How can a small helical protein cover a surface where greasy side chains lie right beside charged and hydrogen-bonding ones? This site on a bacterial HEPN domain-containing protein mixes alanine, leucine and aromatic rings with serine, glutamate and arginine. A binder has to bury the nonpolar parts while finding partners for polar groups that lose their water.

Target sequence: MSQTEIRALLEKAKASLAAAQTLLREGYDDFAASRGYYAMFYVAEALLLALGHSYSKHAAVIAAFGREYAKTGVLDPKFHRLLLDAYRIRNVGDYEIGTPVPKEKAEDICHWAAEFIQAAETYLSKKSSSE

Starting minibinder, 94 residues: SEEERRKLELASRLKELAEEIKKVVAKNYSEEDEDSKKQLESIRKYMEKLIEAIENGASLEVLRVIVEDFMDHLKDFIDERPELKELSDKLESI

A model of the two together, with the target as the first chain:
Amino acid sequence: MSQTEIRALLEKAKASLAAAQTLLREGYDDFAASRGYYAMFYVAEALLLALGHSYSKHAAVIAAFGREYAKTGVLDPKFHRLLLDAYRIRNVGDYEIGTPVPKEKAEDICHWAAEFIQAAETYLSKKSSSE
Amino acid sequence: SEEERRKLELASRLKELAEEIKKVVAKNYSEEDEDSKKQLESIRKYMEKLIEAIENGASLEVLRVIVEDFMDHLKDFIDERPELKELSDKLESI
């Protein structure tokens, strides 16, 4: 049951990243950055579900990922910083400033999401093998 | 064309949703609840960007992705605020 749900979240992350890359190619950088964030968010949810945890709020997911995976060194701590950076770009406050997301930033988020997906898949496949 | 018809229908439904968001802000939030008003206004501005993408000729493939993204943003905002259940019900009509 939870293994099926974990895989579904990782597939959702991959689909979100593919959508972000399409948006980048079409010049929709703000939307691409948003989809890239959601790709990373679904990865964090999958990793937490592997520990039997789920949360209803984005901030809670990000904090729990930081506590369980980054602070412990189970995954590279950079992923918590990168997830926070992507979350802030997705956050409603960016629209108040009126500054569009630079294309370079949207590209960075897509790269971060790709790396995070790969790290999560590597980790989860090793954990699955030891069980 | 069928594509043009679908885009016009989407734009019309988004304009209706923008008016519903405006009503929700007026009904549920005072000037002193700046954080919730800012977040709803940012969602409304997101919708304006989506309408602009339609007007600039974005493909249905691109628009479908943007609508999905918008729905995720709005759903996340609503899920944290039970007083907005009426708006959640209207989202299901899109």

All complex structures here, and the binding effects judged from them, are computed rather than measured. The binder initially meets the target with its second and third helices. Each variant is made from, and compared with, the best design so far. Replacements are always in the binder, and target residues are labelled as such.

Problem: What follows from replacing E with V at position 41 in helix 2, and I with L at position 66 in helix 3?

Solution: The pair is computed to be unfavorable and is dropped. L66 keeps the isoleucine's contacts with target L23 and F31 and also reaches target Y28, while position 41 has no lasting contact in either form. These contacts do not explain the setback.

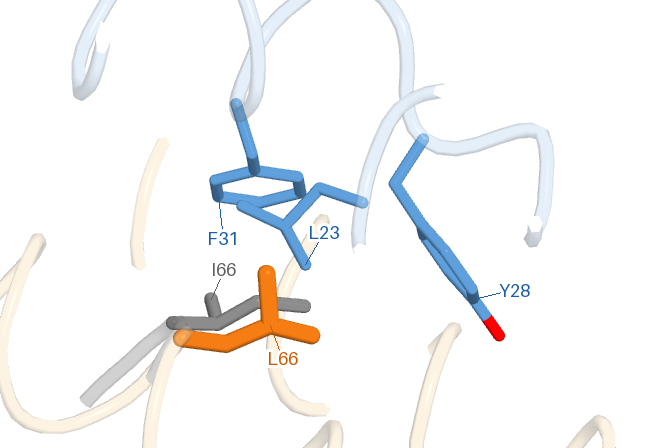
I to L at position 66, with the old side chain gray, the new one orange, and target L23, Y28 and F31 blue. Each close-up shows one of several predicted models, with close polar atoms joined by dashes; some don't hold up in repeat predictions, and the text doesn't count them.

Problem: How does the design fare with E to I at position 41, D to E at 69 and E to V at 80?

Solution: This variant is computed to be unfavorable, so the start stands. E69 retains the aspartate's hydrogen bond to target S34 and salt bridge to target R35, but binder D72 loses its hydrogen bond to target Y42, and V80 gives up target K57. The longer acid may displace its neighbors, though its effect is not isolated.

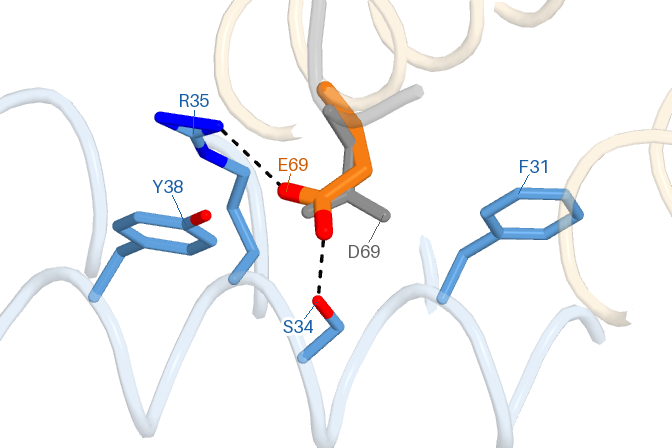
D to E at position 69, with target F31, S34, R35 and Y38.

Problem: What about D to F at position 72, H to W at 73 and E to R at 80, all in helix 3?

Solution: The set is computed to be strongly unfavorable and is discarded. D72 had a salt bridge to target R35 and hydrogen bonds to target Y38 and Y42; F72 merely rests against target K12. W73 loses the histidine's hydrogen bonds, and the binder shifts. A new salt bridge from R80 to target E45 apparently cannot make up for trading polar links for bulk.

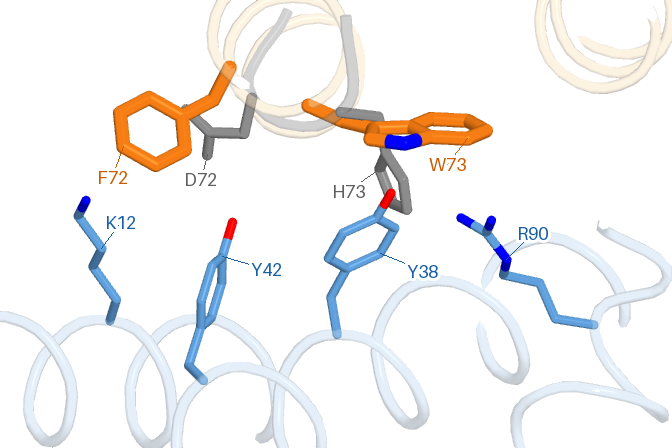
H to W at position 73 and D to F at 72, with target K12, Y38, Y42 and R90 and the old binder overlaid on the new pose.

Problem: What is the effect of K to R at position 38, Y to M at 46 and D to Q at 76?

Solution: It is computed to be about neutral, and none is kept. M46 lies against target F31 as the tyrosine did. Q76 still hydrogen-bonds to target Y38 and exchanges a salt bridge with target R90 for a hydrogen bond. Both positions seem to tolerate substitutes that do similar work.

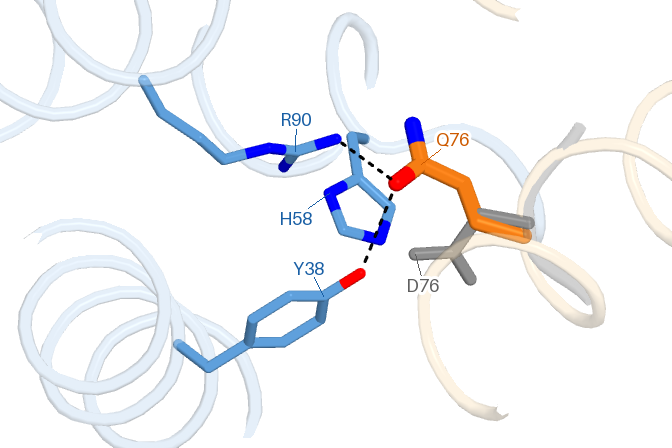
D to Q at position 76, with target Y38, H58 and R90.

Problem: In helix 3, what comes of V to G at position 65 with E to M at 68?

Solution: The pair is computed to be favorable and gives the best design so far. G65 only grazes target A19 and L23, which valine covered. However, where E68 just brushed target R35, M68 settles against both target A19 and R35. Flexible, nonpolar methionine plausibly suits the alanine and the arginine's hydrocarbon stem, and glycine may make room for it, but neither replacement is tested alone.

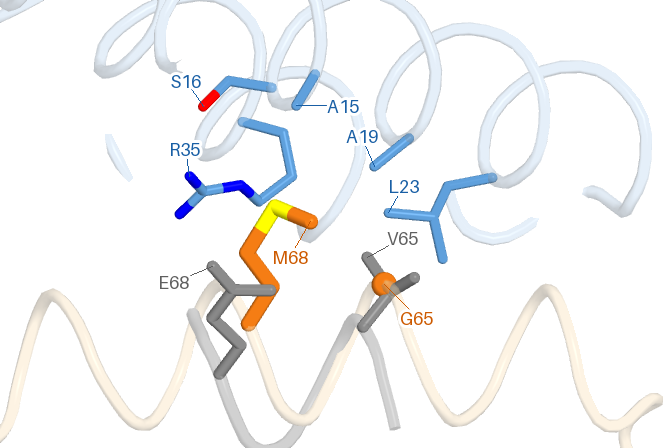
V to G at position 65 and E to M at 68, with target A15, S16, A19, L23 and R35.

Problem: How do K to I at position 22, K to N at 49 and R to H at 81 fare together?

Solution: They are computed to be unfavorable and are left behind. N49, in helix 2, touches target F31 as lysine did, and the other two positions have no stable target partner. The contacts offer no clear cause.

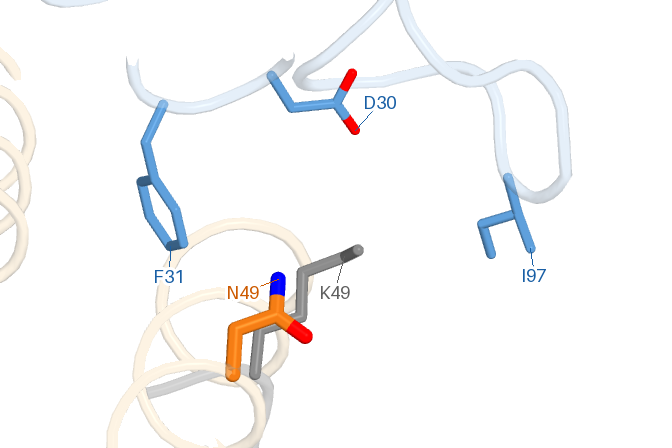
K to N at position 49, with target D30, F31 and I97.

Problem: What happens with V to A at position 62 and F to H at 70, both in helix 3?

Solution: The result is computed to be strongly unfavorable, and the variant is dropped. The binder moves, taking position 62 from target E26 and Y28 to target A19, T22 and L23. M68 loses its packing, and D69 its hydrogen bond to target S34. F70 has no steady contact across the interface, so it may instead support the binder's fold in a way that polar histidine cannot.

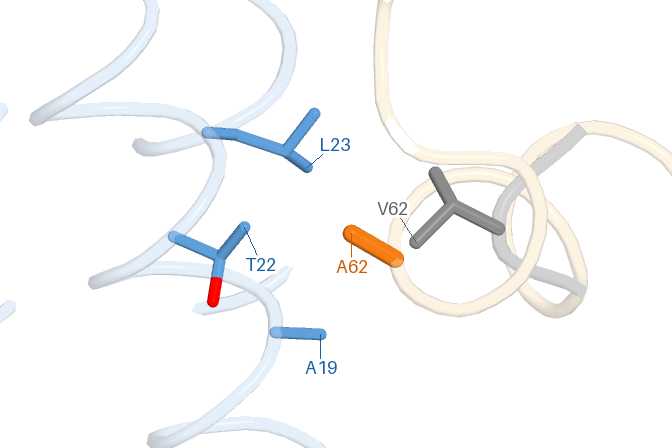
V to A at position 62, with target A19, T22 and L23 and the old binder overlaid on the new pose.

Problem: What do D to P at position 69 and E to A at 80 do?

Solution: Together they are computed to be strongly unfavorable, and neither is retained. Proline cannot supply the aspartate's hydrogen bond to target S34 or salt bridge to target R35, and binder D72 loses its bridge to that arginine too. Proline also lacks a backbone NH, so it may distort helix 3.

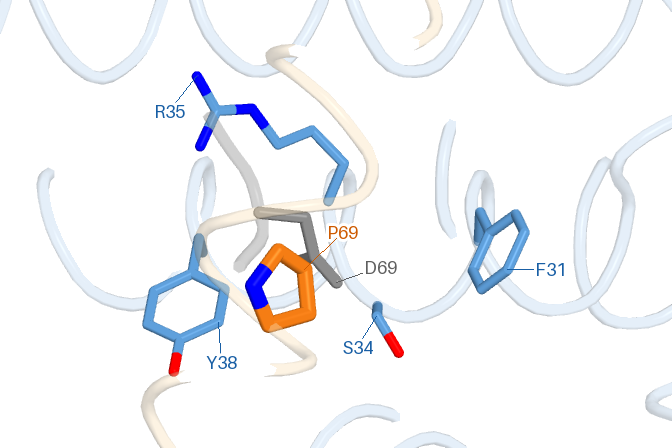
D to P at position 69, with target F31, S34, R35 and Y38.

Problem: How does A to H at position 53, in helix 2, work out alongside E to T at 80?

Solution: This pairing is computed to be unfavorable and is set aside. H53 leans on target Y28 and F31, where alanine only skimmed the tyrosine, and T80 loses a faint contact with target K57. Placing polar histidine against these rings may cost more than the added contact returns.

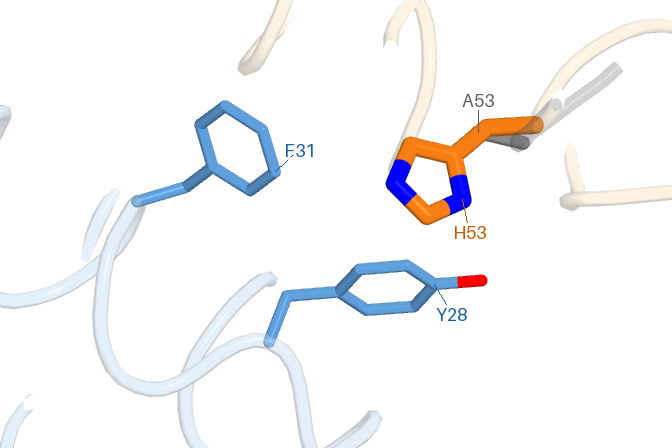
A to H at position 53, with target Y28 and F31.

Problem: What results from L to M at position 14, V to A at 62 and H to A at 73?

Solution: The variant is computed to be favorable and becomes the best design so far. A62 and A73 touch the target more lightly than their predecessors, near target E26 and Y38 respectively, and M14 is outside the interface. The gains appear in a binder loop, where A58 meets target Y28 and S59 hydrogen-bonds to target E26. Smaller side chains may let this loop approach. Since A62 is acceptable here, H70 becomes the likelier cause of their earlier setback together.

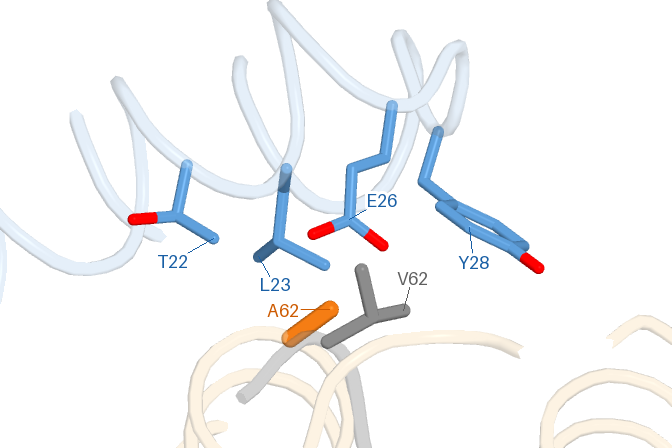
V to A at position 62, with target T22, L23, E26 and Y28.

Problem: What about Y to W at position 29 in helix 1, with E to L at 32 in the following loop?

Solution: These replacements are computed to be strongly unfavorable and are discarded. Neither position engages the target before or after, yet M68 loses target S16 and A19, and D69 loses target F31. An indirect effect through the binder's shape is possible.

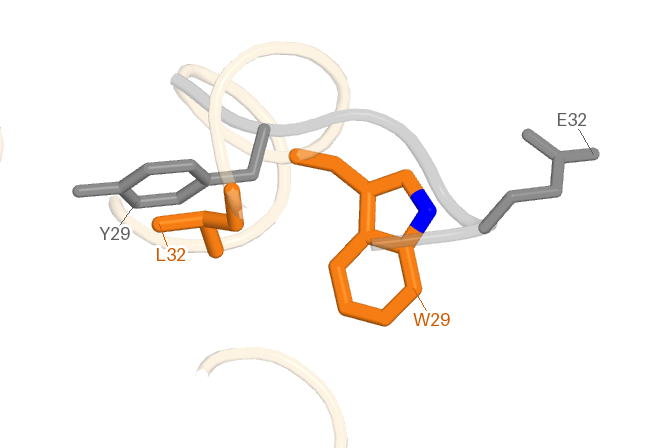
Y to W at position 29 and E to L at 32, with the old binder overlaid on the new pose and no target residue near enough to draw.

Problem: How does the design respond to A to L at position 53, E to L at 61 and M to E at 68?

Solution: The change is computed to be strongly unfavorable and is not kept. L53 reaches target L23, Y28 and F31, but the binder repositions and the loop contacts of A58 and S59 vanish. E68 keeps none of methionine's contacts with target S16, A19 and R35. Crowding at 53 and lost nonpolar packing at 68 could both contribute.

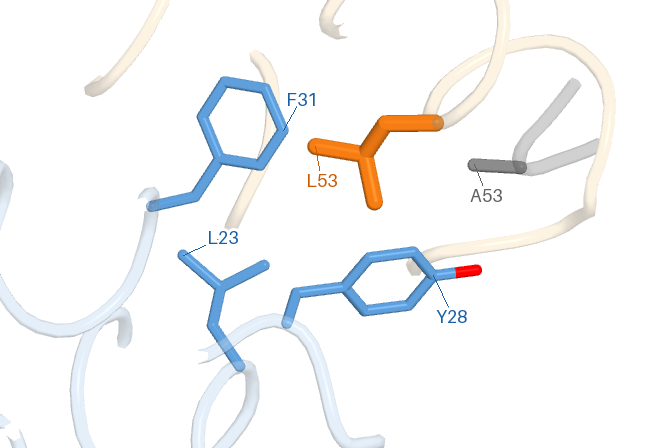
A to L at position 53, with target L23, Y28 and F31.

Problem: What follows from K to Q at position 49, F to H at 70 and S to A at 93?

Solution: The trio is computed to be unfavorable and is dropped. Q49 still meets target F31, positions 70 and 93 stay off the interface, and M68 loses target S16. A second setback involving H70 strengthens the suspicion that F70 matters within the binder.

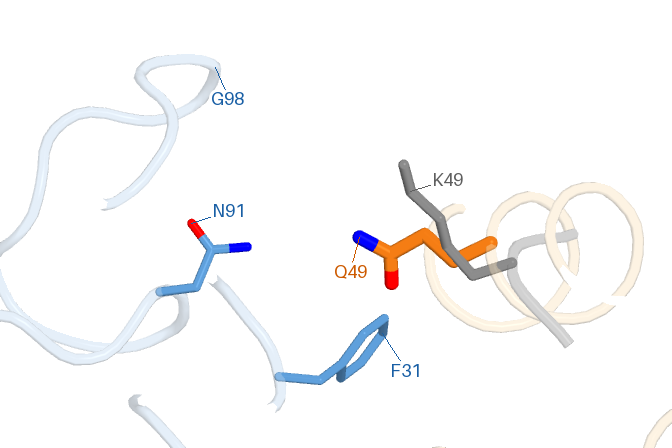
K to Q at position 49, with target F31, N91 and G98.

Problem: What happens when Y to W at position 29 accompanies E to A at 80?

Solution: This is computed to be unfavorable, leaving the best design so far unchanged. A80 gives up the glutamate's contact with target K57, W29 again finds no target partner, and M68 slips off target S16. Both replacements appeared in earlier unfavorable variants, so either could be responsible.

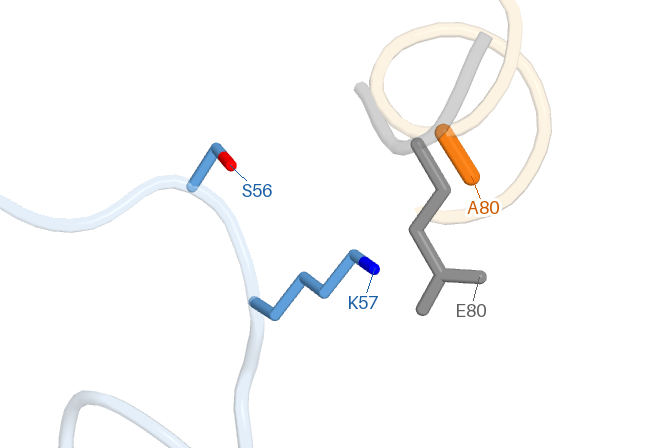
E to A at position 80, with target S56 and K57.

Problem: What is the outcome of K to A at position 23, K to R at 27 and K to N at 49?

Solution: It is computed to be essentially neutral, and the variant is not adopted. Positions 23 and 27, in helix 1, do not engage the target, and N49 preserves the contact with target F31. That contact apparently does not need lysine's charge.

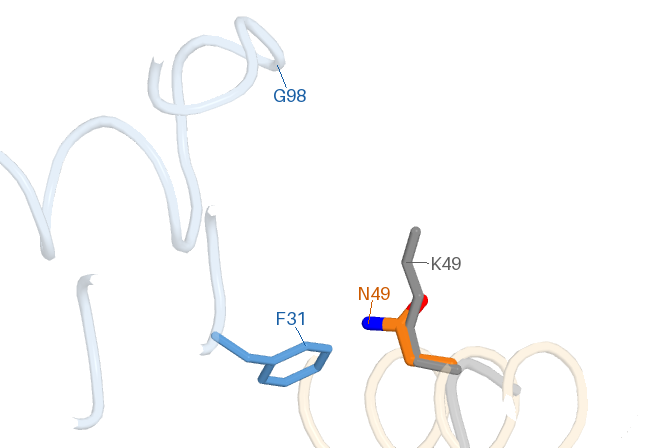
K to N at position 49, with target F31 and G98.

Problem: How do K to I at position 22 and E to D at 41 affect the design?

Solution: They are computed to make little difference and are not carried forward. Neither position holds on to the target in either form. Elsewhere, M68 trades target S16 and A19 for target A15, and D76 loses its hydrogen bond to target Y38, with no evident net cost.

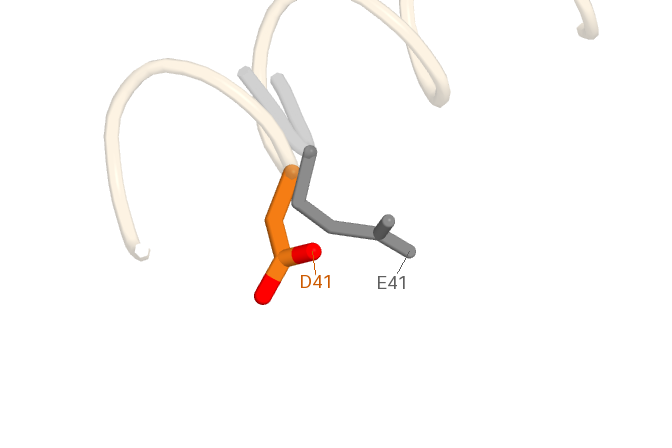
E to D at position 41, with no target residue near enough to draw.

Problem: What comes of L to K at position 10, K to I at 22 and K to N at 49?

Solution: The combination is computed to be favorable and is now the best design so far. K10 and I22, in helix 1, lie outside the interface, and N49 stays against target F31. Binder E61 gains a hydrogen bond to target T22 and D72 a backbone hydrogen bond with target Y38, while D76 loses its bonds to target Y38 and H58. I22 and N49 each appeared in neutral variants, which hints at K10 or the combination acting indirectly.

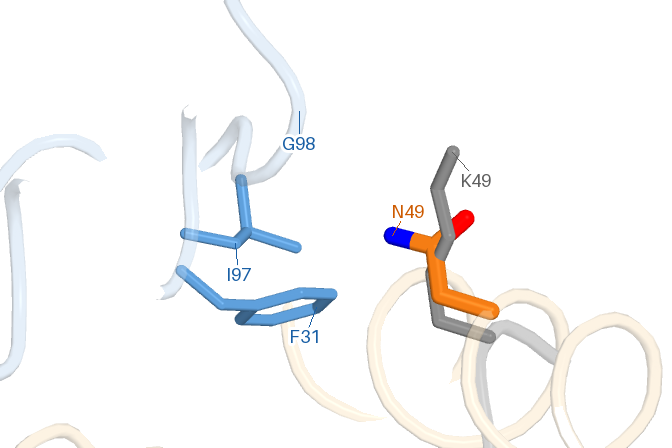
K to N at position 49, with target F31, I97 and G98.

Problem: What about S to T at position 42, S to G at 59 and D to S at 69?

Solution: The variant is computed to be strongly unfavorable and is discarded. It cannot be placed reliably on the target, so its new contacts are unknown. S59 had hydrogen-bonded to target E26, and D69 had engaged target F31, S34 and R35. Removing that hydroxyl and that charge together may weaken separate anchors at once.

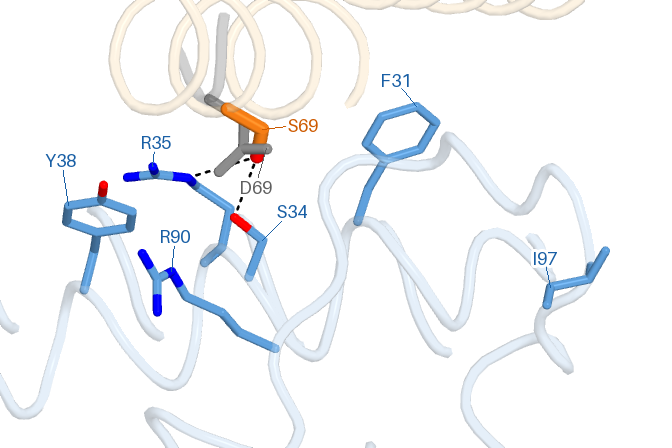
D to S at position 69, with target residues including F31, S34, R35 and Y38.

Problem: How does Y to G at position 46 fare with M to Q at 68?

Solution: The pair is computed to be strongly unfavorable and is not kept. G46 has no side chain to replace the tyrosine against target F31. Q68 only brushes target R35, whereas methionine lay against both that residue and target A19. Lost nonpolar packing is a likely cause, and glycine may also loosen helix 2.

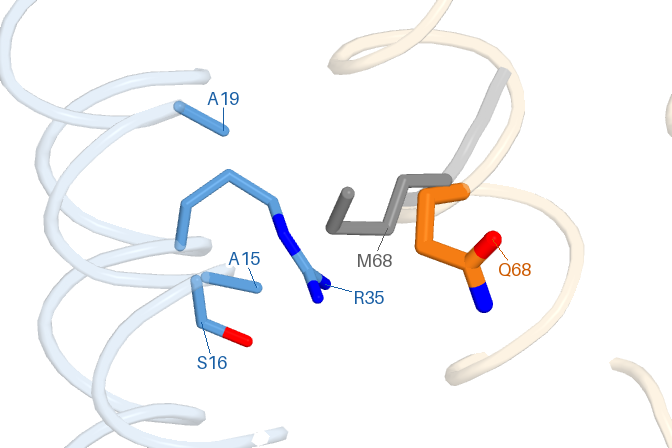
M to Q at position 68, with target A15, S16, A19 and R35.

The best design overall is: SEEERRKLEKASRMKELAEEIIKVVAKNYSEEDEDSKKQLESIRKYMENLIEAIENGASLEALRGIVMDFMDALKDFIDERPELKELSDKLESI

It carries L to K at position 10, L to M at 14, K to I at 22, K to N at 49, V to A at 62, V to G at 65, E to M at 68 and H to A at 73. It is computed to be far more favorable than the start, and its interface is predicted with confidence.

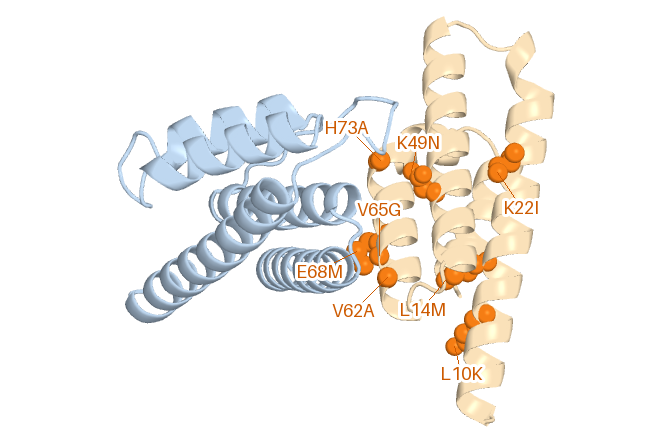
The whole final complex, with the target pale blue, the binder pale orange and side chains that differ from the start as orange spheres.

For this target, the predictions favor short acids at the center of helix 3: D69 facing target S34 and R35, and D72 facing target R35, Y38 and Y42. Around them they favor nonpolar packing, with M68 on target A19 and R35, I66 on target L23 and F31, and a sizeable side chain at 46, tyrosine or perhaps methionine, on target F31. At the edge, A53 and A58 cover target Y28, while S59 and E61 hydrogen-bond to target E26 and T22 respectively. Binder K38 rests on target Y95, and lysine or asparagine serves at 49. Small residues at 62, 65 and 73 accompany the predicted gains.

Because replacements always come in groups, the cautions are inferences. The predictions disfavor lengthening or removing the acid at 69, large aromatics at 72 and 73, bulk at 53, polar residues at 68 and glycine at 46. They also favor leaving Y29, F70 and E80 alone, even though these are not among the final design's main contacts.